Fitting a minibinder to sporulation initiation phosphotransferase F

This site on sporulation initiation phosphotransferase F, from Pirellulales, posed a problem of mixed chemistry. Greasy side chains such as I17, I21 and L105 lay near the acidic D11 and D13 and the basic R20. A binder had to cover the hydrocarbon without stranding those charges away from water. All structures and binding effects here were model predictions, and experiments might show otherwise.

The target sequence: MCDSLLIVDDDPDQLDILSRIFPRSDYHVVAVNHPRRALEAASSQQFQVALLDLSLPDMDGMELMQRLQRTQDSLQVIILSGYDYPSSNAKADGAFAVLTKPCSLALLKATVTRALERKVVVSMS

The starting 65-residue binder: MSKKEKEENVAVFAKIMERVAERMKKRGLEEEFLEIIKELREEGGGSEDFALIFLQMARQILRRQ

Computed backbone of the complex, before any changes:
């Protein structure tokens, strides 16, 4: 079983690059270009990690994260942010990490790996 | 990832960068394009890393108004 990764970005070139650096031989990748498609995907299958671009059409990426996490409370969300976004607000709202663009391939892959290591949550406390 | 997949990715990423560079040139953003290229050459790295960072930087510039 491959880990499931949701990628949300309205730029088709960005989706193409990201889908290729997380190859489907290693991941079950769902890449969508609109927050509504992301919500539809989350209603039909489970994801361990989501990569959300902050600037999306019709819906703020932070709002999308919150809706996805209401549907899938164990989903680890990595926010991809442009300049000047305060990362402390995103983490307080439940993001696993905020990566400021431009970010390297190595950092992106390492962050996804760390998020996958956090996917197992013991529900007993 | 296989060597064949990596080679195919290089060709695709080169096409993406070429198209985005042409868009920047058409919009009078050639100086910004050259600055991106200069910065990326100083950092080094593989072709996949180059394409990812280039697109991220170029996209932010192209989205600004």
């Amino acid at each position: 079983m491959c880990d499931s990764l949701l990628i949300v970005d309205d730029d088709p070139d960005q989706l193409d690059i990201l889908s290729r650096i997380f190859p489907r031989s290693d991941y079950h990748v769902v890449a969508v270009n609109h927050p509504r498609r992301a919500l539809e995907a989350a209603s039909s299958q489970q994801f361990q990690v989501a990569l959300l671009d902050l600037s999306l059409p019709d819906m703020d990426g932070m709002e999308l994260m919150q809706r996805l996490q209401r549907t899938q409370d164990s989903l680890q969300v990595i926010i991809l942010s442009g300049y000047d976004y305060p990362s402390s607000n995103a983490k307080a709202d439940g993001a696993f990490a905020v990566l400021t663009k431009p970010c390297s391939l190595a950092l992106l892959k390492a962050t996804v790996t760390r998020a996958l290591e956090r996917k197992v949550v013991v529900s007993m406390s | 990832m296989s060597k064949k997949e990596k080679e195919e990715n290089v060709a695709v990423f080169a096409k993406i960068m070429e198209r985005v560079a042409e868009r920047m040139k058409k919009r009078g953003l050639e100086e910004e394009f050259l600055e991106i290229i200069k910065e990326l050459r100083e950092e080094g790295g593989g072709s996949e890393d180059f394409a990812l960072i280039f697109l991220q930087m170029a996209r932010q510039i192209l989205r600004r108004q």

The binder met the target mainly through helices 1 and 3. Each trial altered the working design, meaning the best so far, and substitutions always refer to binder residues.

Trial 1 was R19K+R63K. R19 in helix 1 had formed a salt bridge with target D13, and R63 in helix 3 with target D10. Benchmarked against the working design, the variant ranked far lower for predicted binding. No reliable pose emerged. Lysine keeps the charge, so arginine's reach or broad hydrogen-bonding tip may have mattered at either position.

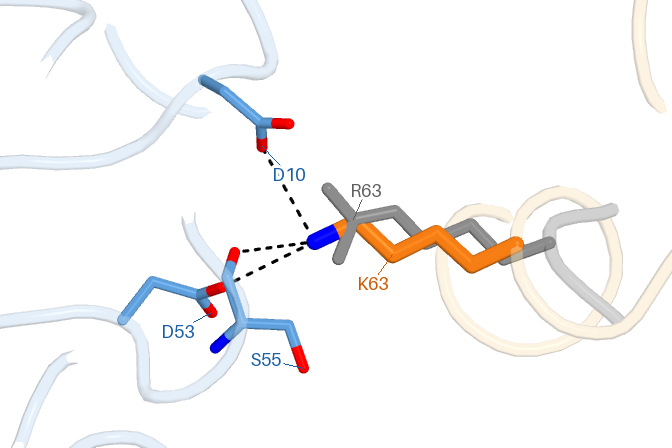
R63K near target D10, D53 and S55, with the old side chain gray, the new one orange and target residues blue. Throughout, dashed lines are the polar contacts of just the one model drawn; the text follows the consensus of the predictions, so the two can differ.

Trial 2, V10A+D49G, changed a helix 1 valine with no steady target contact and a helix 3 aspartate that touched target L105 and hydrogen-bonded to its backbone. The predicted effect on binding was an improvement. A10 stayed uninvolved and G49 only grazed L105, but binder L52 gained target I21. Removing a charge beside hydrophobic surface may have helped, though neither substitution was tested alone. Both were carried forward.

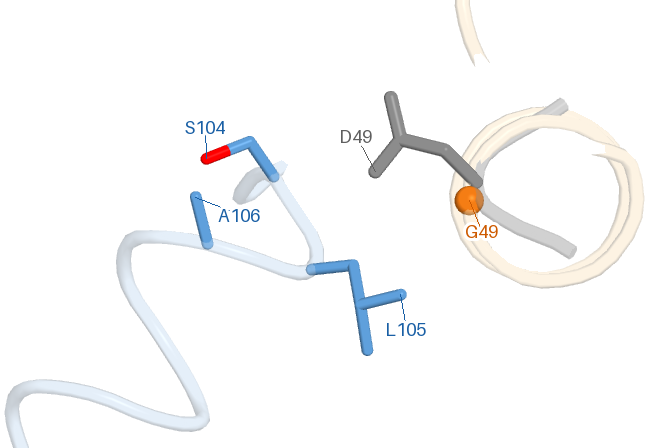
D49G beside target S104, L105 and A106.

Trial 3 was R23M+Q56R. R23 in helix 1 had no steady partner, while Q56 in helix 3 lay against target K101 and P102 and hydrogen-bonded to the C103 backbone. Binding was expected to decrease sharply, and the complex could not be modelled confidently. A longer, positive side chain near K101 was the likelier culprit.

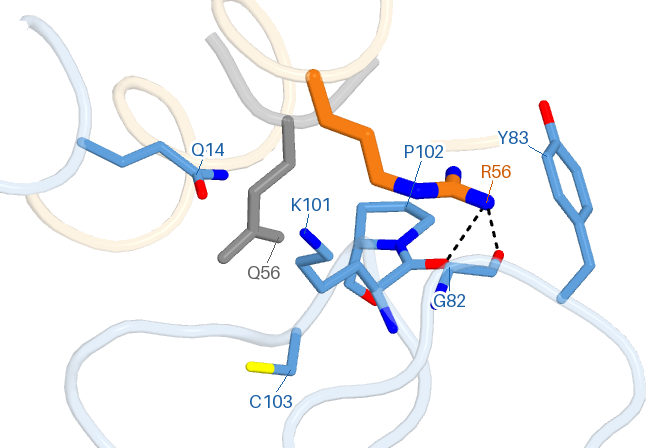
Q56R among target Q14, K101, P102 and C103.

Trial 4, V12A+L55H, replaced a helix 1 valine touching target R20 and a helix 3 leucine covering target D13, Q14 and I17. The variant ranked far below the working design in predicted binding. A12 lost R20, while H55 kept the leucine's neighbours and hydrogen-bonded to target D11. That bond perhaps could not repay the loss of hydrophobic surface.

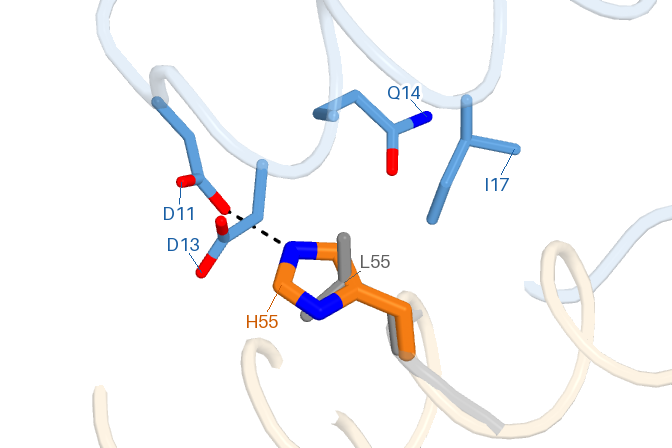
L55H against target D11, D13, Q14 and I17.

Trial 5 was F13L+R59F. F13 in helix 1 had rested on target I17 and R20, and R59 in helix 3 had formed salt bridges with target D9, D10, D11 and D53. The computed effect was a large reduction in binding, with no trustworthy pose. Phenylalanine cannot balance an acidic cluster, and leucine offers less surface than a ring, so either could have been responsible.

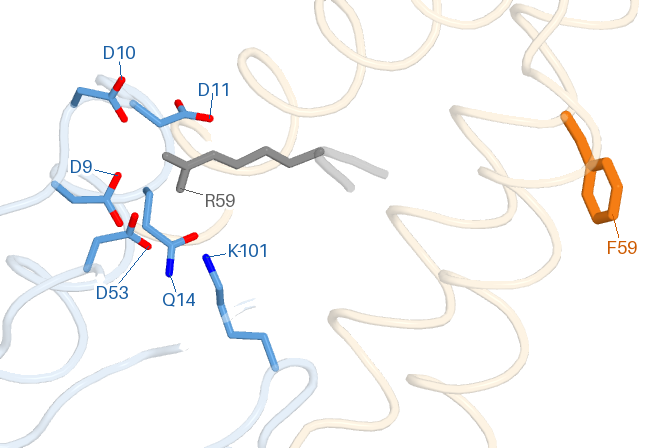
R59F, laid onto the earlier pose, near target D9, D10, D11 and D53.

Trial 6, V12A+L52V, again shortened the valine beside target R20, along with a helix 3 leucine touching target I17, I21 and L105. Binding was expected to decrease. A12 kept R20 this time, but V52 only brushed its hydrophobic neighbours, suggesting that valine was too short.

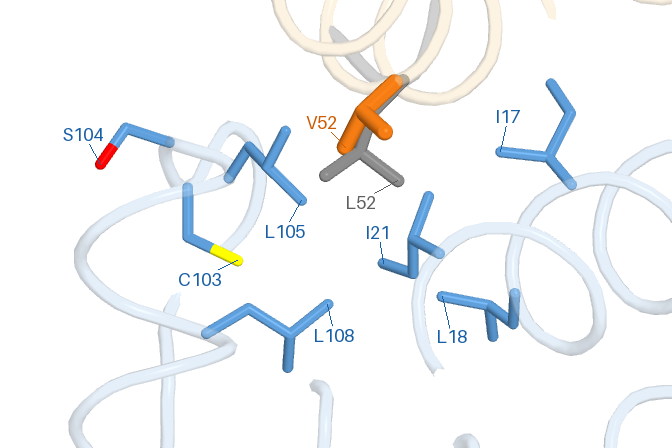
L52V facing target I17, I21, C103 and L105.

Trial 7 was R23E+I53E. R23 still lacked a steady partner, and I53 in helix 3 only skimmed target P102, C103 and S104. The variant ranked above the working design for predicted binding. E23 stayed free, while E53 settled against C103 and S104, an edge that may suit a polar tip. Elsewhere, binder E48 reached target I21, Q56 hydrogen-bonded to target Q14, and L52 traded target I21 and L105 for L18. Credit could not be divided, and both substitutions were kept.

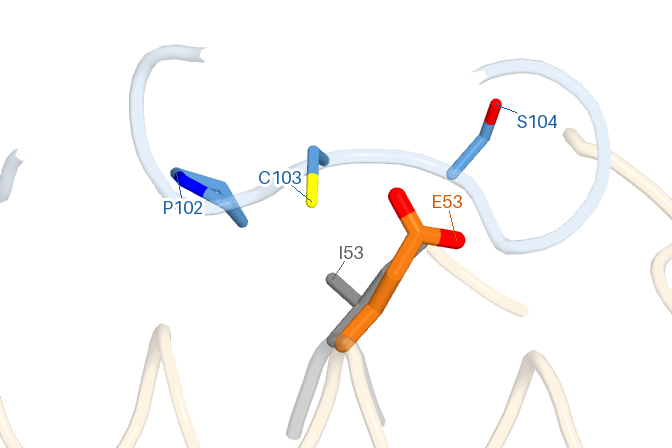
I53E alongside target P102, C103 and S104.

Trial 8, R19E+L52K, altered the arginine paired with target D13 and the leucine now touching target I17 and L18. The predicted effect was a steep reduction in binding. No dependable pose was found, plausibly because one substitution set acid against acid and the other put a charge among hydrophobic residues.

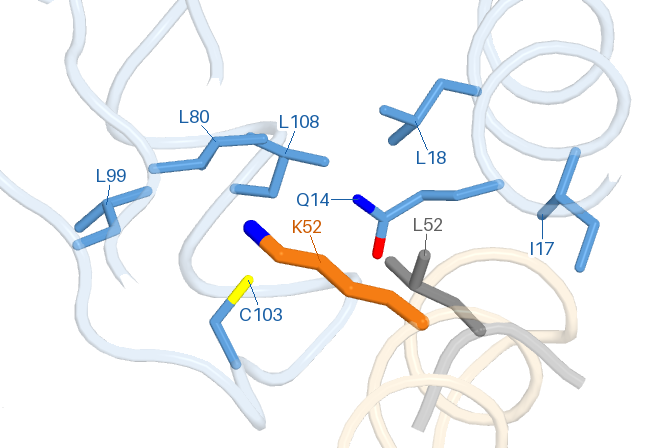
L52K, laid onto the earlier pose, near target I17, L18 and L108.

Trial 9, L52F+L55Y, changed that same leucine and the one covering target D13, Q14 and I17. Binding was expected to stay about level. F52 extended to target C103, S104, L105 and L108, and Y55 added a hydrogen bond to target D11. Both rings apparently fitted, but contacts lost elsewhere, including binder Q56's bond to target Q14, may have offset the gains. The working design stood.

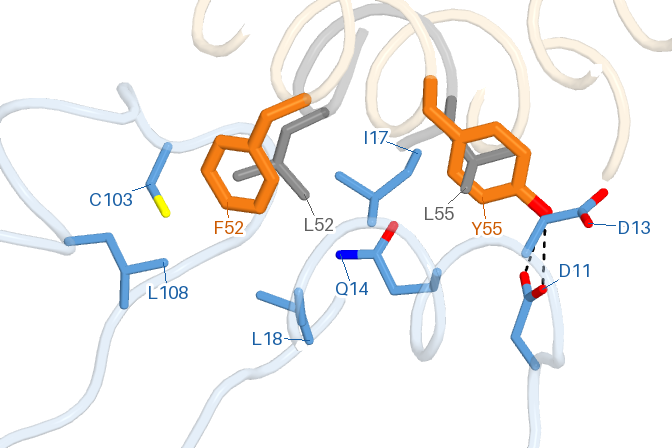
L52F and L55Y with target D11, D13, Q14, I17, L18 and L108.

Trial 10 was M1N+I16K. M1, in the opening loop, had touched target P23, and I16 in helix 1 had lain on target D13 and I17. The variant ranked far lower for predicted binding. N1 let go of P23, and although K16 formed salt bridges with target D13 and D16, binder E48 and L52 lost hydrophobic contacts. The charge may have disturbed the surrounding fit.

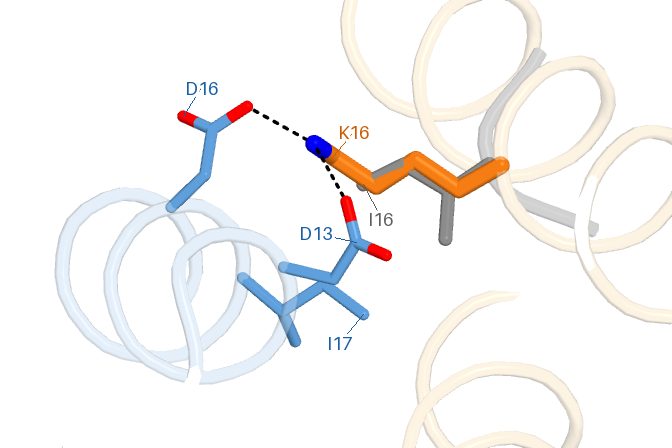
I16K beside target D13, D16 and I17.

Trial 11, M1P+E53Q, revisited the methionine on target P23 and the glutamate on target C103 and S104. The computed effect on binding was roughly neutral. P1 retained P23, and Q53 kept its neighbours while adding target P102, suggesting that position 53 did not need a negative charge. Neither was adopted.

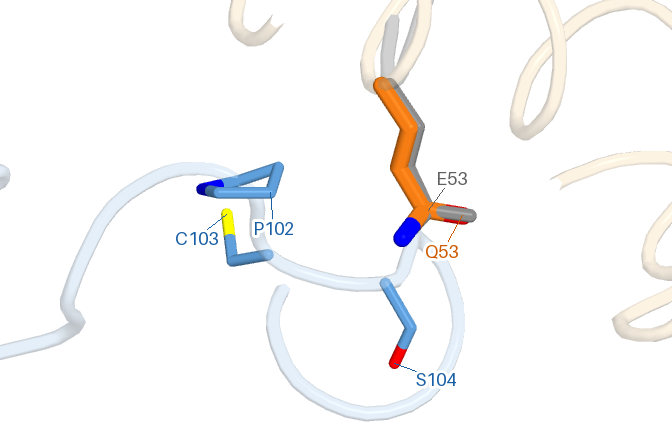
E53Q next to target P102, C103 and S104.

Trial 12 was E5D+F13W, both in helix 1, where E5 had grazed target R24 and F13 had covered target I17 and R20. Binding was expected to fall steeply. D5 lost R24, and W13 kept the same partners, but binder E48, L52 and Q56 all lost contacts. The larger ring may have nudged helix 3 out of place.

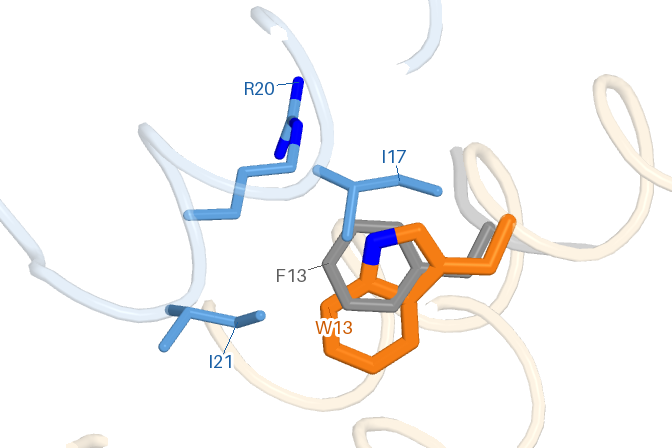
F13W against target I17, R20 and I21.

Trial 13, E48F+Q60A, altered helix 3, where E48 had touched target I21 and Q60 had hydrogen-bonded to the backbone of target K101. The variant ranked about equally for predicted binding, leaving the working design unchanged. F48 still met I21, while A60 lost contact. Either the hydrogen bond mattered little or the ring compensated.

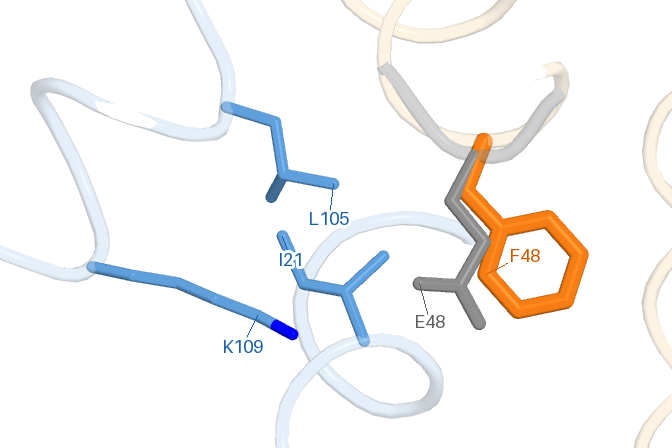
E48F near target I21, L105 and K109.

Trial 14 was E8M+E48M. E8 in helix 1 had only brushed target R20, and E48 had rested on target I21. The predicted effect was a large reduction in binding. M8 remained marginal, and M48 spread over target R20, I21 and L105, while binder M1 and Q56 lost contacts. Removing acids near R20 may have hurt, but F48 had been tolerated, and the contacts gave no clear explanation.

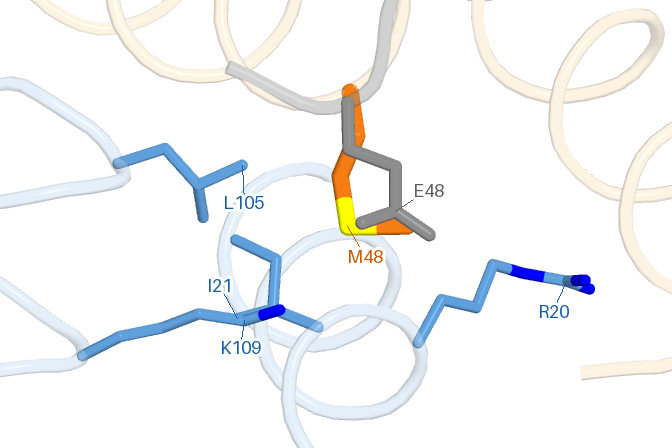
E48M among target R20, I21, L105 and K109.

Trial 15, N9Q+I16K, changed a helix 1 asparagine hydrogen-bonded to the side chain and backbone of target R20, plus the isoleucine on target D13 and I17. Binding was expected to decrease greatly. Q9 touched R20 without those bonds, perhaps being too long to align them. K16 repeated its salt bridges, and binder E48 and L52 lost the same contacts as in trial 10, adding to the suspicion on lysine.

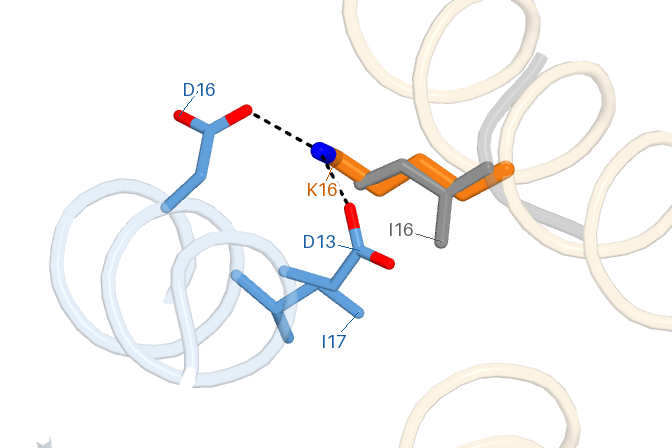
I16K with target D13, D16 and I17.

Trial 16 was G45L+L55Y. G45 sat in a loop without steady target contact, and L55 covered target D13, Q14 and I17. The variant ranked higher for predicted binding, and both substitutions were carried forward. L45 found no partner, while Y55 again hydrogen-bonded to target D11 and kept the leucine's neighbours. Binder E5 engaged target R24 and L52 regained target L105, though R59 lost its bridge to D11. Tyrosine plausibly suited this mixed patch, offering a broad ring and a hydroxyl, but given the tie in trial 9, it could not take sole credit.

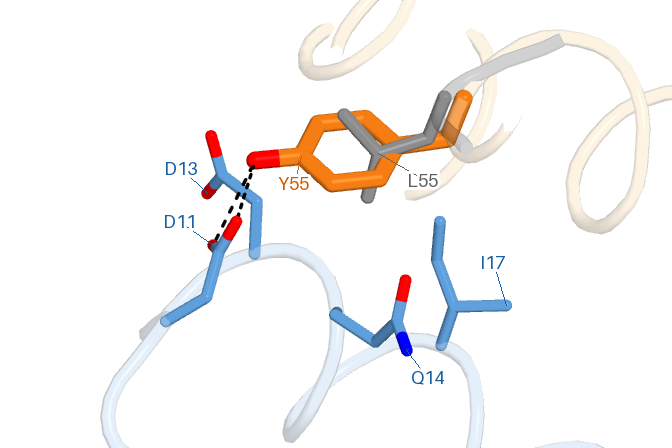
L55Y against target D11, D13, Q14 and I17.

Trial 17, M1S+I16E, replaced the methionine on target P23 and the isoleucine on target D13 and I17. The computed effect was a large reduction in binding, and no convincing pose remained. Glutamate near target D13 and D16 probably met repulsion, though serine may also have contributed.

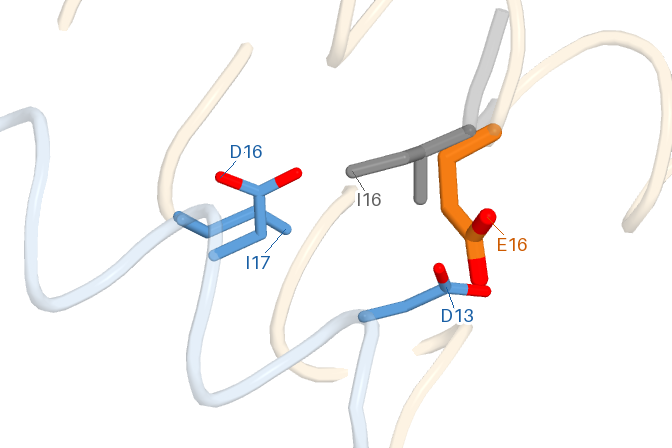
I16E, laid onto the earlier pose, beside target D13, D16 and I17.

The best design overall came from trial 16 and carried V10A+R23E+G45L+D49G+I53E+L55Y. Its predicted binding ranked far above the start, with a confidently modelled interface.

The final sequence: MSKKEKEENAAVFAKIMERVAEEMKKRGLEEEFLEIIKELREEGLGSEGFALEFYQMARQILRRQ

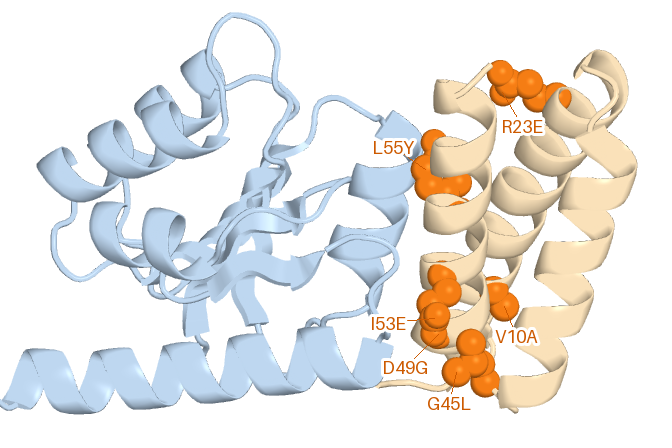
The final complex, with the target pale blue, the binder pale orange and side chains that differ from the start as orange spheres.

The predictions favored hydrophobic cover around target I17, from binder F13, I16 and a leucine or phenylalanine at 52. Polar partners surrounded that core: N9 and E5 for target R20 and R24, R19 for target D13, Y55 for target D11, and Q56 for the target C103 backbone. Binder V12 and M1 extended the contact to target R20 and P23, while glycine at 49 and glutamate or glutamine at 53 suited the edge. R59 and R63 were absent from the final contacts, although variants replacing them had fared badly.

Because substitutions came in pairs, the cautions remain inferences. The predictions disfavored a charge at binder positions 16, 52 or 56, shrinking 12 or 52, resizing F13, lengthening N9 and replacing R19. New salt bridges and hydrogen bonds appeared to be poor compensation when the hydrophobic fit was disturbed.